Q: What is the target?

A: A retroviral-type aspartyl protease from Chamaesiphon, possibly just one domain of it. The binder is a nanobody.

Q: The target sequence is: MFHFKYVDLGAGLPPAPIVMLTVYPPEWERATTGELCYSCTAFLDTGSDCTLLPLEAISVLNLTTFKANAAIVGVGGGQMQGLGCYVDLGIGTRHFAAIRAYACGLENLNGHAIIGRDVLNQCLVEFDGLVGEVRL

The starting nanobody is: EVQLVESGGGLVQTGGSLRLSCTASGSLSNFLMMGWYRQVPGTQYELVAGIRYDGSIRYEDSVKGRFTISRDNAKNTLYLQMNSLKPEDTGMYYCAGRLKKKTLLSWGQGTQVTVSS

Predicted structure:
């Protein structure tokens, strides 16, 4: 298992399971983009149904996008516009292929991508608050 | 702007076949990639099959061996041959294409496929 230390958020907030995320174009788009990747930090968030990425990933990786029917995605009254895309993801030594993710502005992400249950349910993830680390 | 018009959907029994067609208003060579997406109402769009500019093809795992994507550049038409259809294949099927120098897919209006038990 690969591990990440929890990150100190300051302001009296508890440390958080924020990891390094590498985003790649999906296999079928790599012929058009070469070996590009996009790195960012990401919350591992069991409370999220889906994975959210910064919009910058689209332009950096030249990803194919589709409108995420904002009304469908934001059913709880959110009017958030998102762009759907497929990506591959790297977290530590783990690789996750063909993840259907949503890209949105960093102001809506508070500076970090969000890794939801679409990814987390594909492996054993240990959230160890006693030592302040996450392992997967 | 490009227009994509689908046809060929309909009602079919389990085990049956349909062929979807998508005619573009311009040359297919204008697309970096084209594909078929499907949606059951109230759910997310899912890529079913795609074909890239270089002829590379991708299928979603649940349709491999049953569906075949192809194109006829002379007719500006993309096809999806769907064999051995299952009720789980029911949904609205959309032709989509990515024009060169864009990231956002262009979409057709969709054609309904319904597979009865």
């Amino acid at each position: 298992m690969f591990h990440f230390k929890y990150v100190d958020l300051g302001a009296g907030l508890p440390p958080a399971p924020i990891v390094m995320l590498t985003v790649y174009p999906p296999e079928w788009e790599r012929a058009t983009t070469g070996e590009l990747c996009y790195s960012c930090t990401a919350f591992l968030d069991t409370g999220s149904d889906c994975t959210l990425l910064p919009l910058e990933a689209i332009s950096v990786l030249n990803l194919t996008t589709f409108k995420a029917n904002a009304a469908i995605v934001g059913v709880g009254g959110g009017q958030m516009q998102g762009l759907g895309c497929y990506v591959d993801l790297g977290i530590g030594t783990r690789h996750f292929a063909a993840i259907r993710a949503y890209a949105c502005g960093l102001e809506n992400l508070n500076g970090h991508a969000i890794i939801g249950r679409d990814v987390l349910n594909q492996c054993l993830v240990e959230f160890d608050g006693l030592v302040g680390e996450v392992r997967l | 702007e490009v227009q994509l018009v689908e046809s060929g959907g309909g009602l079919v029994q389990t085990g049956g076949s349909l062929r979807l067609s998508c005619t573009a208003s311009g040359s297919l060579s204008n697309f970096l990639m084209m594909g078929w997406y499907r949606q059951v109402p109230g759910t997310q769009y899912e890529l079913v099959a795609g074909i890239r500019y270089d002829g590379s093809i991708r299928y979603e795992d649940s349709v491999k061996g049953r569906f075949t994507i192809s194109r006829d550049n002379a007719k500006n038409t993309l096809y999806l041959q769907m064999n051995s259809l299952k009720p789980e294949d029911t949904g609205m099927y959309y032709c989509a294409g990515r024009l060169k120098k864009k990231t956002l897919l262009s979409w057709g209006q969709g054609t309904q496929v319904t597979v009865s038990s």

Numbering runs sequentially along each chain, without an antibody scheme. Where is the site?

A: Mostly on two target loops. The nanobody's CDR3 lies along N62 to K67, CDR2 meets E27 and W28, and the framework reaches strand residues Y86, R100 and Y102. All structures and binding effects here are computed, and only experiments could confirm them.

Q: What does R52S+R98Y+L105I do?

A: Binder R52 lies against target W28 and hydrogen-bonds to its backbone. R98 hydrogen-bonds to N62 and T64, while L105 touches T64 and F66 and pairs backbones with T65. The combination is predicted to be deleterious. No reliable pose emerges, and no single mutation can be blamed.

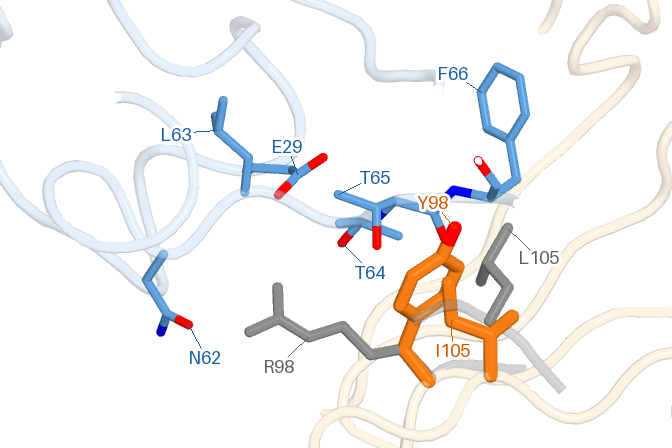
R98Y and L105I overlaid on the earlier pose near target N62 to F66, with old side chains gray, new ones orange and target residues blue. The close-ups each come from a single predicted structure, whose polar contacts are dashed; the text counts only contacts that most of the models share.

Q: And T103I, in CDR3?

A: Binder T103 rests on target I58 and hydrogen-bonds to T65 through its backbone. Predicted binding is reduced. The pose becomes uncertain, perhaps because isoleucine is bulkier or lacks the hydroxyl.

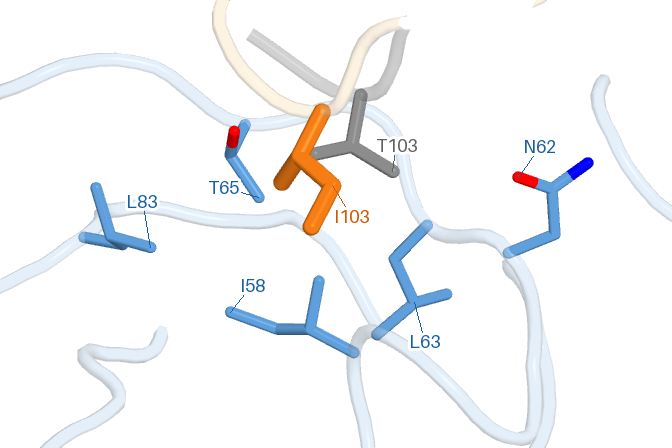
T103I beside target I58, L63 and T65.

Q: What about the smaller T103V?

A: Valine replaces the same threonine against I58 and T65, nearly matching its shape. This too is a predicted loss. With no dependable pose again, the missing hydroxyl seems a likelier cause than size, though threonine's backbone bonds don't explain it.

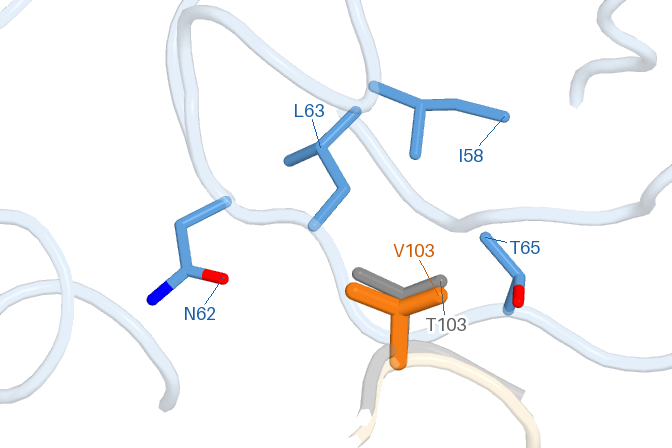
T103V beside target I58, L63 and T65.

Q: How does R98I fare?

A: Binder R98, in CDR3, hydrogen-bonds to target N62 and T64 and lies against both. The predicted effect is negative. The placement is unresolved, plausibly because isoleucine's side chain cannot make those bonds.

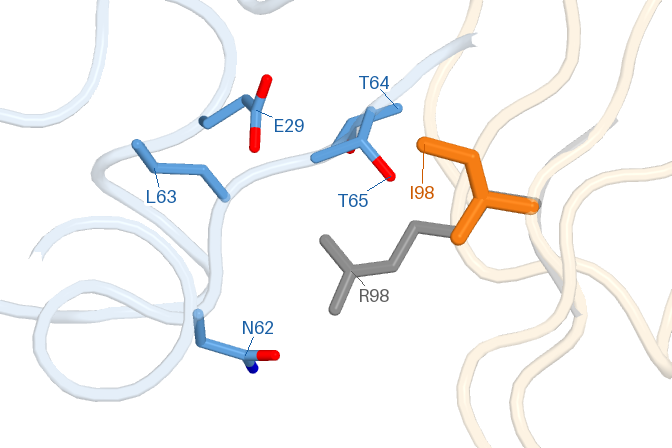
R98I overlaid on the earlier pose near target N62 and T64.

Q: And R98Y alone?

A: A ring with a hydroxyl replaces the arginine bonded to N62 and T64. It is computed to be unfavorable. No convincing pose appears, suggesting that one hydroxyl cannot replace arginine's several donors. The starting nanobody remains the best design so far.

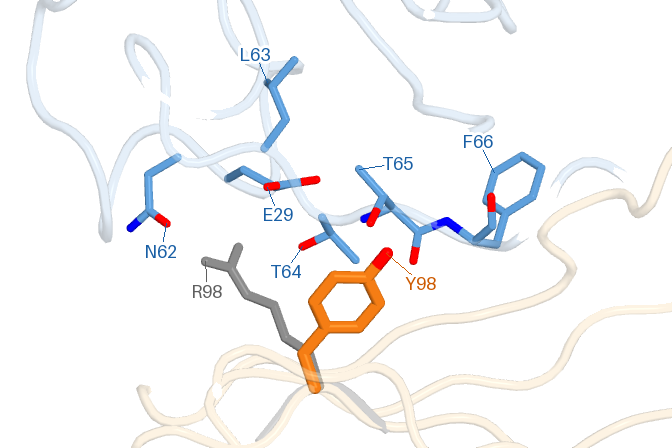
R98Y overlaid on the earlier pose near target N62 and T64.

Q: What happens with R58W, in CDR2?

A: Binder R58 forms a salt bridge with target E27 and leans on W28. The mutation is predicted to be beneficial and is carried forward. Tryptophan gives up the bridge but keeps W28, where aromatic packing probably suits better. Elsewhere, binder Y37, T43 and Q44 gain contacts with F66, N69 and I72 respectively, while R98 stops packing against N62.

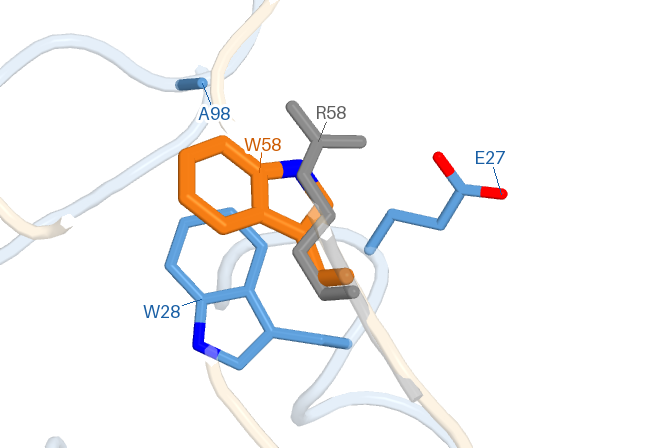
R58W beside target E27, W28 and A98.

Q: What does R98M do on that background?

A: Binder R98 still hydrogen-bonds to target N62 and T64. Predicted binding is sharply reduced. Methionine is long and flexible too, yet gives no trustworthy pose, pointing to arginine's charged, hydrogen-bonding tip as the important part.

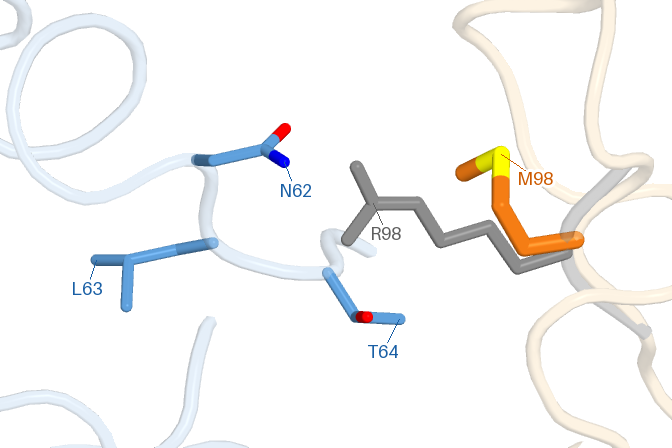
R98M overlaid on the earlier pose near target N62 and T64.

Q: How about R98S+L104W+L105I?

A: Besides R98's bonds, this alters two CDR3 leucines that both touch target T65 and F66. The result is a large predicted loss. The pose is undetermined; losing arginine could suffice, but the effects cannot be separated.

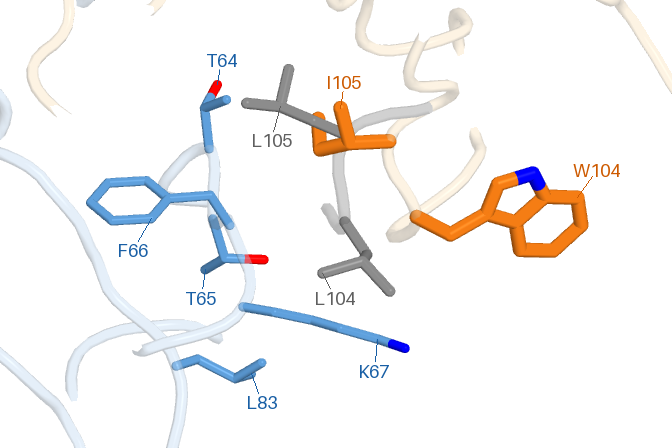
L104W and L105I overlaid on the earlier pose near target T64 to K67.

Q: And Y53W+R98N+L104V?

A: Binder Y53, in CDR2, only grazes target T32. R98 holds N62 and T64, and L104 covers T65 and F66. Together the mutations are computed to be strongly unfavorable. No clear pose results. Asparagine may be too short to replace arginine, though the other changes could contribute.

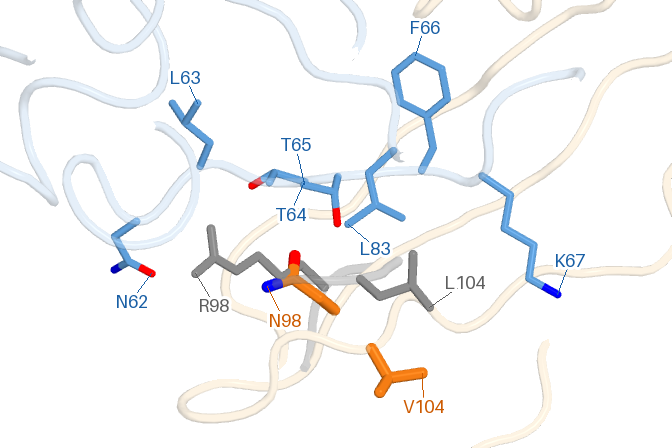
R98N and L104V overlaid on the earlier pose near target N62 to K67.

Q: What does L104F do by itself?

A: Binder L104 sits against target T65 and F66. The predicted effect is negative. Phenylalanine merely brushes T65 and loses F66, and binder Q44 leaves I72. The rigid ring presumably fits less well than leucine.

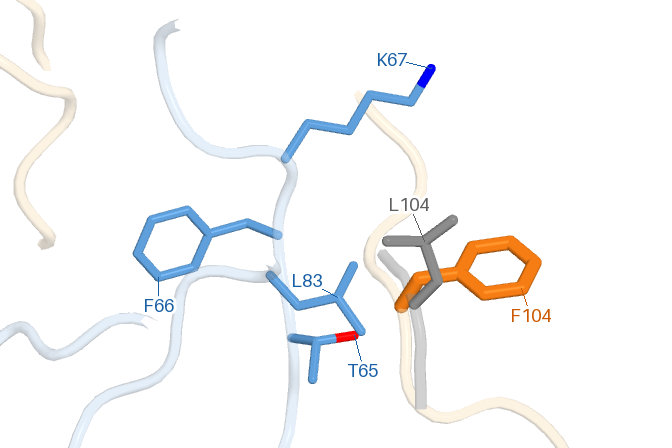
L104F beside target T65, F66 and K67.

Q: What about R98L+L104G+L105P?

A: These replace the arginine bonded to target N62 and T64 and both leucines on F66, including L105, which pairs backbones with T65. The variant is predicted to be highly deleterious. It has no credible pose. Proline lacks a backbone NH and glycine a side chain, so all three mutations are suspects.

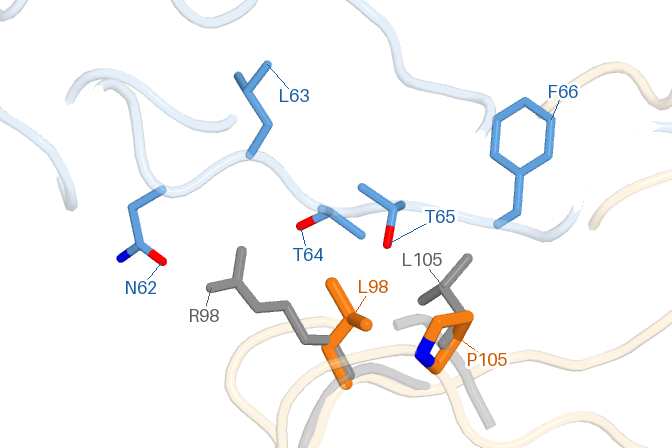
R98L and L105P overlaid on the earlier pose near target N62 to F66.

Q: And S56R, in CDR2?

A: Binder S56 has no lasting target contact. Predicted binding is improved, so this joins R58W in the best design so far. The arginine hydrogen-bonds to target E27's backbone, probably thanks to its longer reach, although binder R52 loses its bond to W28's backbone.

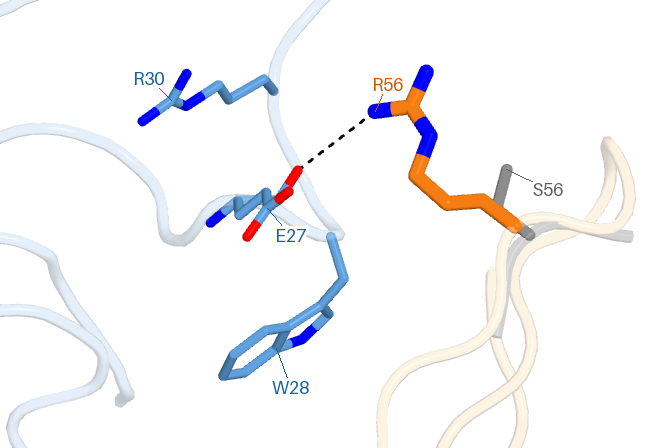
S56R beside target E27, W28 and R30.

Q: What comes of R52S+W58Y+L99P?

A: Binder R52 now bonds to target R30's backbone, W58 rests on W28, and L99 in CDR3 makes no persistent contact. The set is a predicted gain, and all three are kept. S52 hydrogen-bonds to W28's backbone, Y58 touches both W28 and A98, and P99 stays off the target. Smaller side chains may fit better around W28, but the credit cannot be divided.

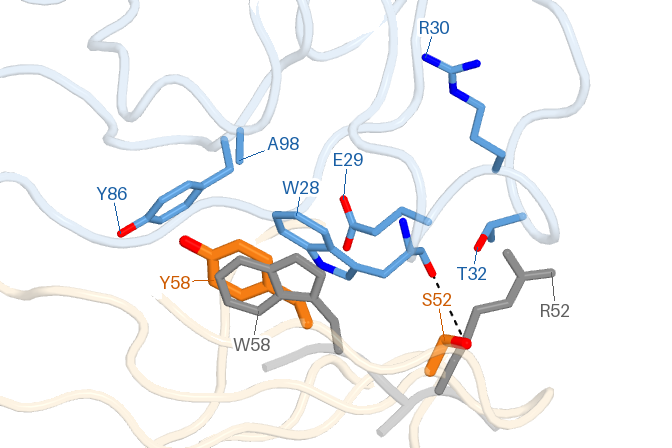
R52S and W58Y near target W28, R30 and A98.

Q: How does L105T fare?

A: Binder L105 lies against target T64, T65 and F66 and pairs backbones with T65. The mutation is computed to be favorable and is retained. Threonine loses that packing but keeps the pairing and adds a side-chain bond to T65's backbone. Binder M33, Q44 and T103 gain contacts with E29, Y102 and L63 respectively, while Q44 releases N69. The hydroxyl or the smaller size might be responsible.

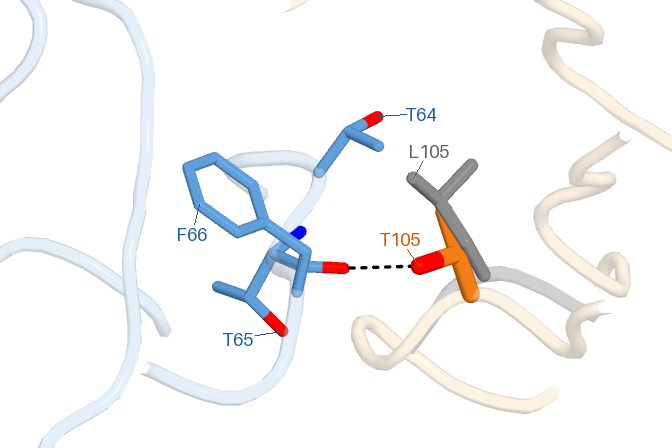
L105T beside target T64, T65 and F66.

Q: And T105V?

A: Binder T105 bonds to target T65's backbone through both its backbone and its hydroxyl. The swap is predicted to be neutral, so threonine stays. Valine keeps the pairing and touches F66, and binder Q44 regains N69. The hydroxyl thus looks dispensable, and a compact side chain may matter more.

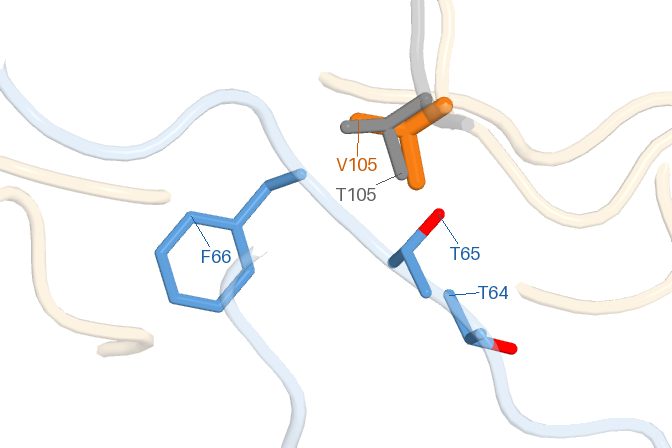
T105V beside target T64, T65 and F66.

Q: Which design is best overall?

A: The one carrying R52S+S56R+R58Y+L99P+L105T relative to the start. Its predicted binding is greatly improved, with a confidently modelled interface. Its sequence is: EVQLVESGGGLVQTGGSLRLSCTASGSLSNFLMMGWYRQVPGTQYELVAGISYDGRIYYEDSVKGRFTISRDNAKNTLYLQMNSLKPEDTGMYYCAGRPKKKTLTSWGQGTQVTVSS

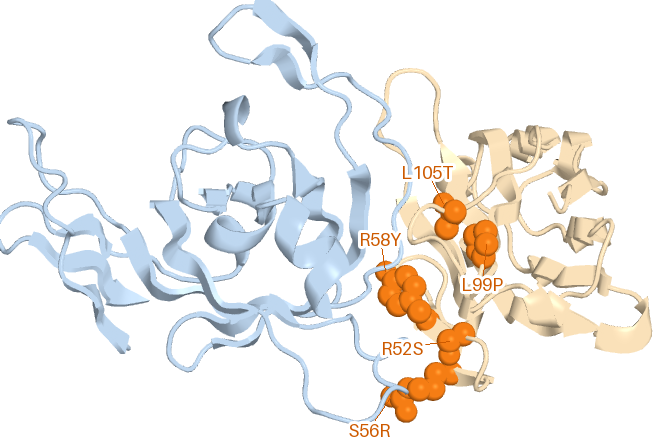
The final complex, target pale blue and binder pale orange, with side chains that differ from the start as orange spheres.

Q: What does this target want from a binder?

A: In CDR3, the predictions favor R98 bonding to target N62 and T64, T103 against I58 and L63, L104 on F66 and K67, and a compact threonine or valine at 105, pairing backbones with T65.

In CDR2, they favor an aromatic residue at 58 against target W28, and R56, which ends up salt-bridged to E27. Serine at 52 fits, though it is never tested alone. The framework contributes too: binder Y37, Y45 and W107 meet F66, L47 meets W28 and Y86, and E46 pairs with R100.

The predictions argue against replacing R98, putting isoleucine or valine at 103, or placing phenylalanine at 104.